Tuning a nanobody against the RecX protein of Legionella quinlivanii

This site poses a mixed chemical problem. The target is the regulatory protein RecX from Legionella quinlivanii, and the surface in question is mostly helical, with a short loop at one edge. Small apolar residues lie beside acids, a base and amides, so a binder has to cover greasy patches without stranding the charges between them. The binder is a nanobody, a single antibody domain that reaches its target mainly through three loops, CDR1, CDR2 and CDR3. RecX proteins are best known as regulators of the recombinase RecA.

Target sequence: MSKAFDSALRLLARREHGANELAQKLAHKGFERLDIENAVDKCQQLNYQSDERFIASFCRQRIGQGYGPQRIIQELQLKGLAKDLILEIINEQNLSWETLAREVIQKKFRQIEEQDFVARQKQQRFLQNRGFSFEIINKLFKQ
Starting nanobody: QVQLQESGGGLVQPGGSLRLSCAASGTFSSRLLMGWYRQAPGKERELVASIFGTVLPEYAESVEGRFTISRDNVKNTLYLQMNSLKPEDTAMYYCRDERSGSWGQGTQVTVSS

Residues are numbered sequentially along each chain as shown, not by an antibody scheme. The structures are computed, and so is every effect reported here, which rests on how a structure prediction model scores the interface; nothing has been measured.

In the starting model, CDR2 covers the middle of the site. The binder's F52 lies against the target's A23, R33, E37 and V40, its L56 against R33 and I36, and its V55 against Q24. The binder's S50 hydrogen-bonds to the target's R33, and E58 sits beside that same arginine. CDR1 places L32 on the target's A19, while in CDR3 the binder's R99 forms a salt bridge with D41 and a hydrogen bond to Q44. Each variant below is compared with the incumbent, the best design so far.

The first variant combines F28M and L33D in CDR1 with L56W in CDR2. It is predicted to bind far worse, so the starting design remains the incumbent. F28 and L33 make only slight contacts beforehand, whereas L56 is well buried against the target's R33 and I36. With the replacements, the model no longer places the nanobody reliably, so no new contacts can be read. One likely contributor is L33D, which brings a negative charge close to the target's acidic E37.

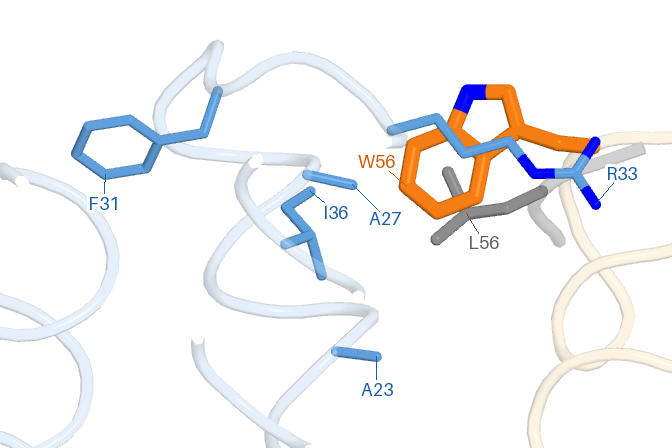
Close-up of L56W near the target's A23, A27, F31, R33 and I36, with the old side chain in gray, the new one in orange and the target's residues in blue. Each close-up shows one of several predicted models, with close polar atoms joined by dashes; only those that persist from model to model count as bonds in the text.

The next variant makes three replacements in CDR2: G53V, V55F and P57T. It is predicted to improve binding and becomes the incumbent. G53 only grazes the target's N20, while V53 rests against A19, N20 and A23. V55 touches Q24 alone; F55 reaches A23, Q24 and A27. Position 57 stays at the margin, near R33, before and after. Added apolar surface over the target's alanines probably helps, though the three replacements are not separated. Elsewhere, the binder's S30 now hydrogen-bonds to the target's D51 and N76 to D84, while N73 trades its contact with G80 for a backbone-to-backbone hydrogen bond with K83.

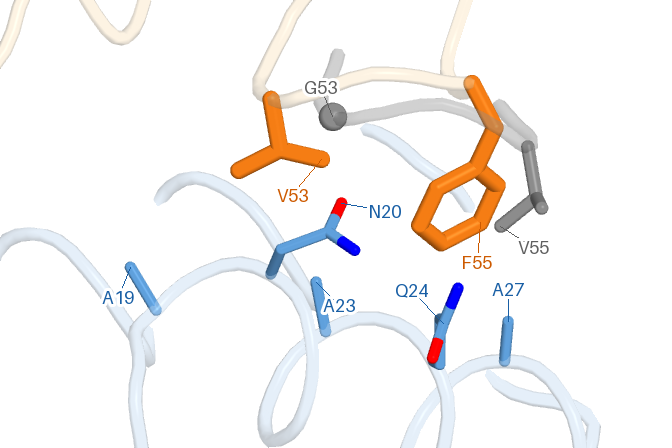
Close-up of V55F and G53V near the target's A19, N20, A23, Q24 and A27.

S30H in CDR1 and F55S in CDR2 come next, as a pair. The pair is computed to be strongly unfavorable, and the incumbent stands. S30 hydrogen-bonds to the target's D51, and F55 covers A23, Q24 and A27; the variant has no dependable docked position to compare. Serine is small and polar, so F55S probably gives up much of the apolar cover over the alanines. The share due to S30H is unknown.

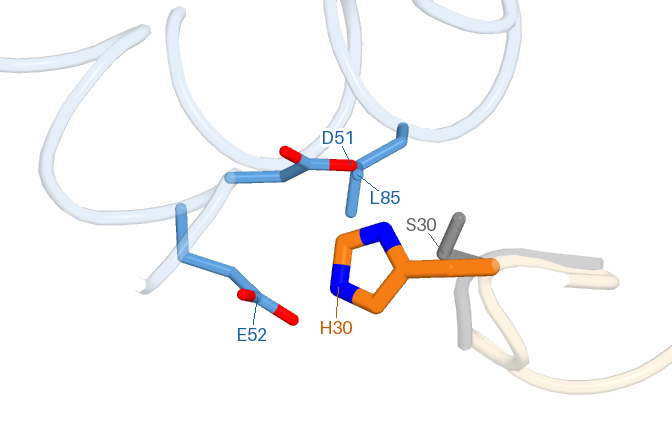
Close-up of S30H near the target's D51, E52 and L85, with the variant laid onto the earlier design's pose.

Another variant joins F28R in CDR1 to S50Y and F52Y in CDR2. It underperforms the incumbent by a wide margin in silico and is set aside. F28 now lies against the target's D84 and E88, S50 hydrogen-bonds to R33, and F52 covers E37 and V40. None of these contacts can be traced in the variant, whose placement is uncertain. By charge alone, R28 ought to suit two acids, so charge at that position does not account for the result. Crowding from the much larger Y50 is a plausible cause.

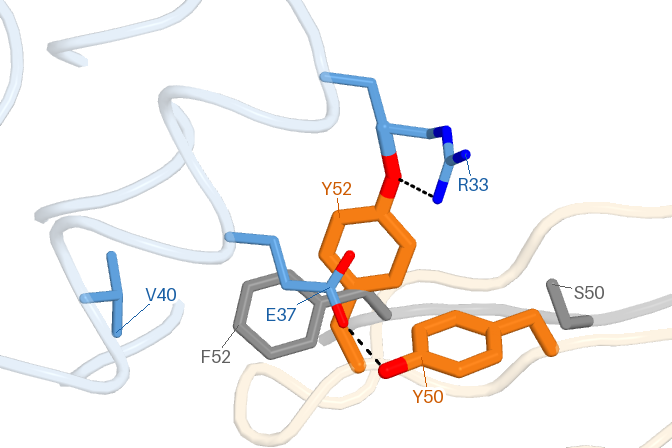
Close-up of F52Y and S50Y near the target's R33, E37 and V40.

F28I is tested by itself, in CDR1. This single replacement outperforms the incumbent in silico and is carried forward. F28 rests on the target's D84 and E88, whereas I28 rests on L85. The binder's S30 loses its hydrogen bond to D51 in the process, yet the prediction still improves. A likely reason is that an aliphatic side chain is better matched to leucine than to two acids.

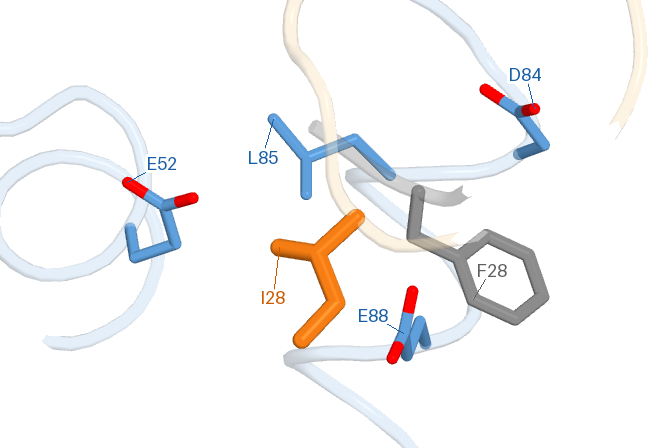
Close-up of F28I near the target's E52, D84, L85 and E88.

L33N in CDR1 is then paired with F52W in CDR2. The pair is predicted to impair binding severely, and the incumbent is kept. L33 lies against the target's E37, and F52 against E37 and V40, so both replacements alter the same small area. The model does not settle on a position for the variant. Tryptophan is bulkier than phenylalanine and may not fit the space, but the result cannot be assigned to either replacement.

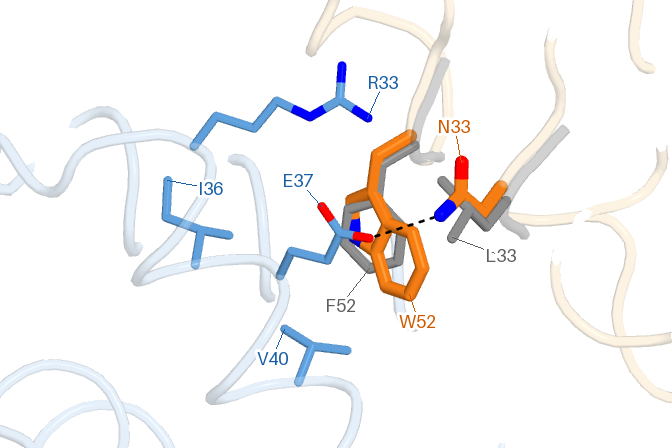
Close-up of F52W and L33N near the target's R33, I36, E37 and V40.

Three CDR2 replacements follow: I51M, V53Q and E58D. Together they are predicted to bind far worse, leaving the incumbent in place. I51 has only a slight contact with the target's R33, V53 covers N20 and A23, and E58 lies against R33. The variant's own contacts are too uncertain to use. V53Q puts a polar amide where an apolar side chain meets A23, which may be part of the cost.

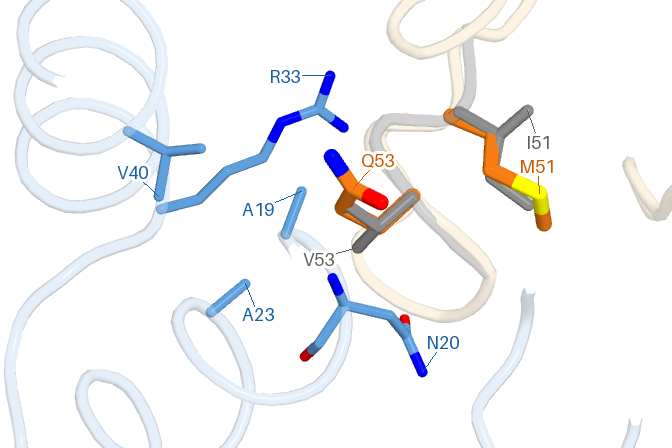
Close-up of V53Q and I51M near the target's A19, N20, A23, R33 and V40.

L56Y, also in CDR2, is a lone replacement. It is computed to be highly unfavorable, and the incumbent does not change. L56 covers the target's R33 and I36 with its side chain, while its backbone hydrogen-bonds to R33. With Y56 the predicted docking is no longer trustworthy. Because nothing else differs, the effect belongs to this position: tyrosine is larger and more polar than leucine, and probably fits poorly there.

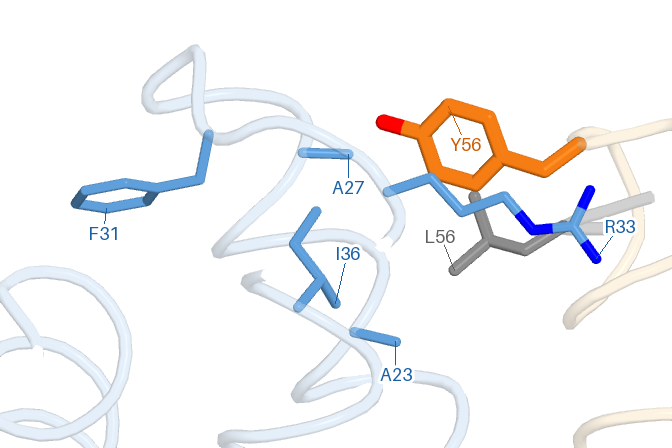
Close-up of L56Y near the target's A23, A27, F31, R33 and I36.

The same L56Y returns with a neighboring replacement, F55Q. This pair also falls far below the incumbent in silico and is not adopted. F55 covers the target's A23, Q24 and A27, and glutamine would replace that apolar ring with a polar chain. Since L56Y is predicted to be very harmful alone, the pair says little about F55Q itself.

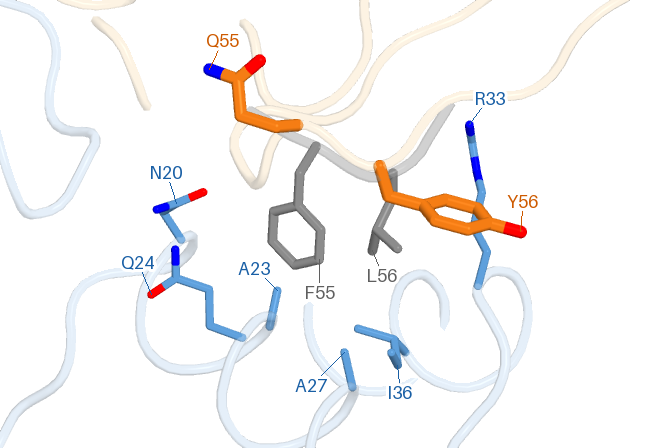
Close-up of L56Y and F55Q near the target's N20, A23, Q24, A27, R33 and I36, with the variant laid onto the earlier design's pose.

F55R and L56V alter the same two CDR2 positions. The combination is predicted to bind far worse, and the incumbent holds its place. The contacts at stake are those of F55 with the target's A23, Q24 and A27, and of L56 with R33 and I36; no reliable arrangement replaces them. F55R probably costs most of the apolar contact, setting a charged chain beside alanines. L56V keeps the apolar character but is smaller, and its separate effect is unknown.

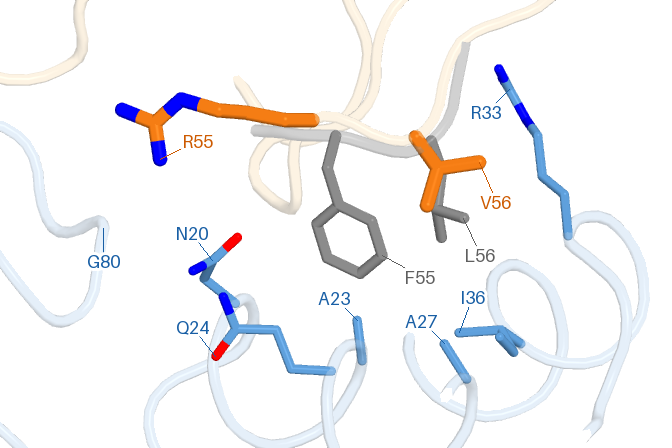
Close-up of F55R and L56V near the target's N20, A23, Q24, A27, R33, I36 and G80, with the variant laid onto the earlier design's pose.

The following variant unites I28Y in CDR1 with V53L and F55I in CDR2. It is computed to be strongly unfavorable, so the incumbent is retained. I28 rests on the target's L85, V53 on N20 and A23, and F55 on A23, Q24 and A27. The variant yields no docking firm enough to interpret. V53L and F55I both swap one apolar side chain for another, so lost greasiness is a poor explanation there; size and shape may matter more.

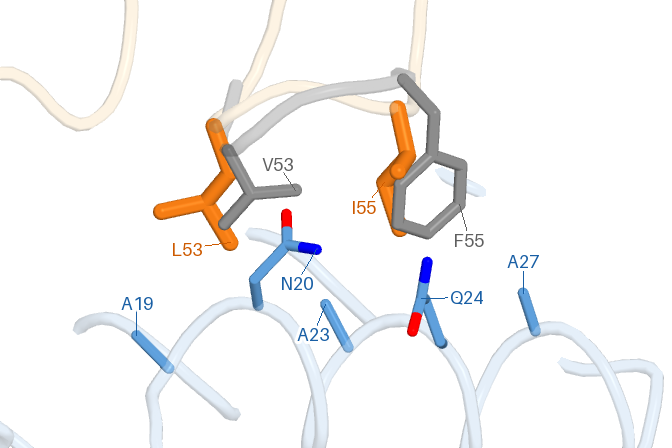
Close-up of F55I and V53L near the target's A19, N20, A23, Q24 and A27.

S30N and L32F in CDR1 are combined with S50L in CDR2. The trio is predicted to impair binding greatly and is dropped. In the incumbent, S30 is only just in reach of the target's D51, L32 covers A19, and S50 hydrogen-bonds to R33 through both side chain and backbone. The variant's position is left unresolved. Leucine cannot make the side-chain hydrogen bond that serine makes to R33, a likely part of the loss. S30N cannot be judged in this company.

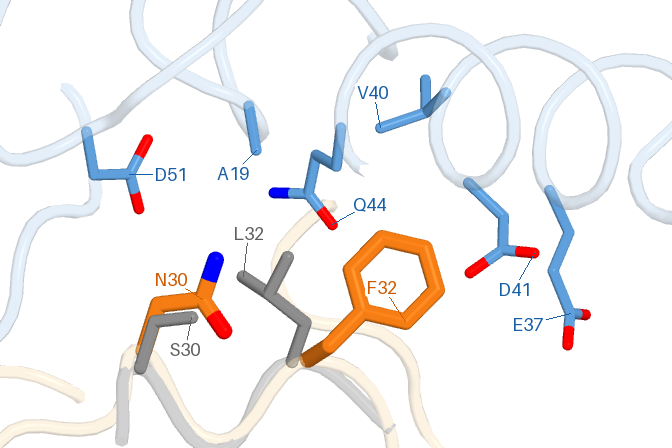
Close-up of L32F and S30N near the target's A19, E37, V40, D41, Q44 and D51, with the variant laid onto the earlier design's pose.

S30N appears again, now with L33S, so both replacements are in CDR1. The pair is predicted to bind better than the incumbent and takes its place. N30 hydrogen-bonds to the target's D51, which S30 scarcely reached. S33 hydrogen-bonds to E37, where L33 offered only apolar contact. The binder's I28 also gains contact with D84. Pairing polar side chains with acids is a sensible explanation, but the two replacements are not separated.

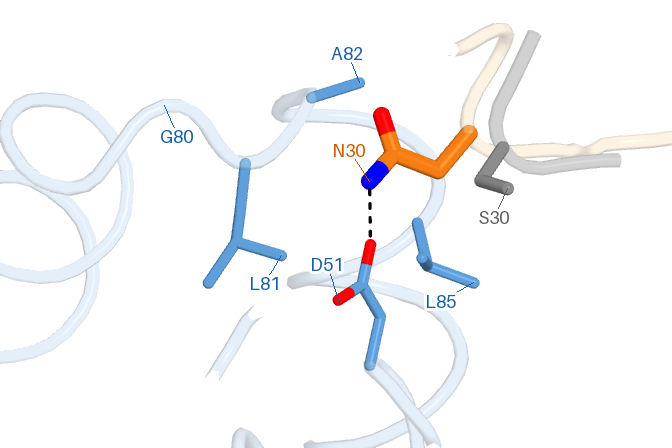
Close-up of S30N near the target's D51, G80, L81, A82 and L85.

L32W in CDR1 is joined by V53P and T54A in CDR2. This variant underperforms heavily in silico, and the incumbent remains. L32 covers the target's A19, V53 covers N20 and A23, and T54 hydrogen-bonds to N20 with both backbone and side chain. Where the variant would sit is unclear. Alanine has no hydroxyl, so T54A must lose the side-chain hydrogen bond to N20, which probably contributes.

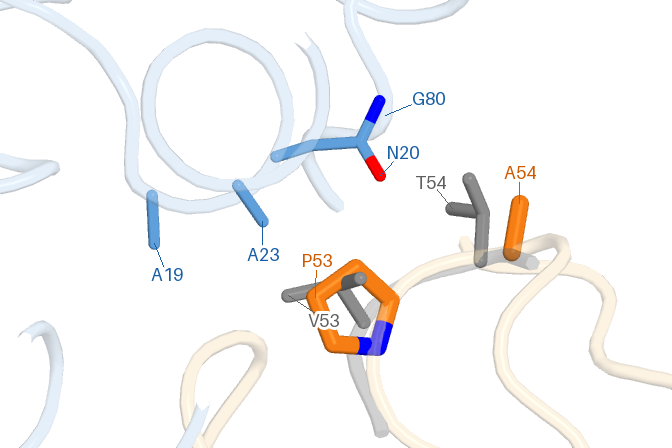
Close-up of T54A and V53P near the target's A19, N20, A23 and G80, with the variant laid onto the earlier design's pose.

I28H is a single replacement in CDR1. It is predicted to bind worse than the incumbent, though not drastically, and is not kept. I28 rests on the target's D84 and L85. H28 still meets L85 and gains contact and a hydrogen bond with E88, but loses D84, and the binder's N76 loses its hydrogen bond to D84. The new polar contact apparently does not repay those losses.

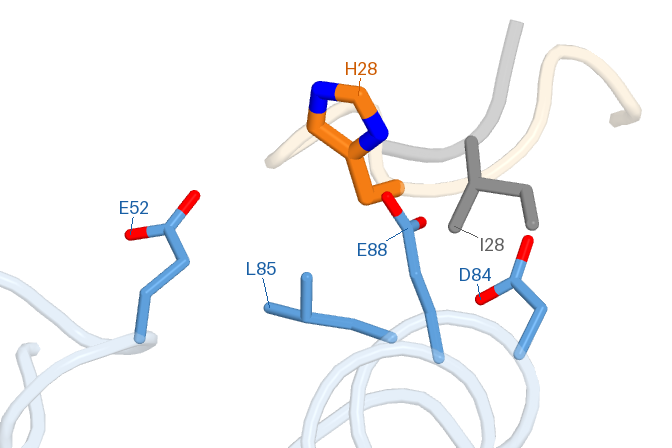
Close-up of I28H near the target's E52, D84, L85 and E88.

The best design overall is therefore the incumbent that carries F28I, S30N, L33S, G53V, V55F and P57T. It is predicted to bind far better than the starting nanobody, with moderate confidence in its modelled interface.

Final nanobody: QVQLQESGGGLVQPGGSLRLSCAASGTISNRLSMGWYRQAPGKERELVASIFVTFLTEYAESVEGRFTISRDNVKNTLYLQMNSLKPEDTAMYYCRDERSGSWGQGTQVTVSS

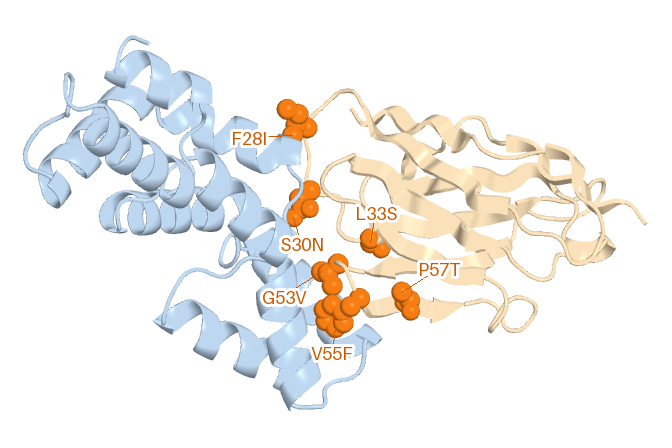
The whole final complex, with the target in pale blue, the binder in pale orange and the side chains that differ from the start as orange spheres.

What this target wants, as far as the predictions show, is a fitted apolar center with polar partners around it. In CDR2, they favor valine at position 53 and phenylalanine at 55, over the target's A19, N20, A23, Q24 and A27. Every replacement tried later at either position accompanies a large predicted loss, but always in company, so neither is proven essential. Leucine at 56, against R33 and I36, has the clearest support, because tyrosine there is predicted to be very harmful by itself.

Around that center, the predictions favor small or polar side chains that can hydrogen-bond: serine at 50 for the target's R33, threonine at 54 for N20, asparagine at 30 for D51 and serine at 33 for E37. The last two are supported only as a pair. Position 28 favors isoleucine, beside D84 and L85, over both phenylalanine and histidine. Phenylalanine at 52 and leucine at 32 keep their places, though their replacements were never tested alone. The binder's R99, paired with D41 and Q44, and its N73 and N76, near the target's loop, were never varied; keeping them is prudent rather than demonstrated.

The things to avoid are a larger aromatic at 56 and, more tentatively, polar or charged side chains at 55, bulk at 50 and an acid at 33 facing E37. A new hydrogen bond is not enough on its own merits: at position 28, histidine gains one and is still predicted to bind worse.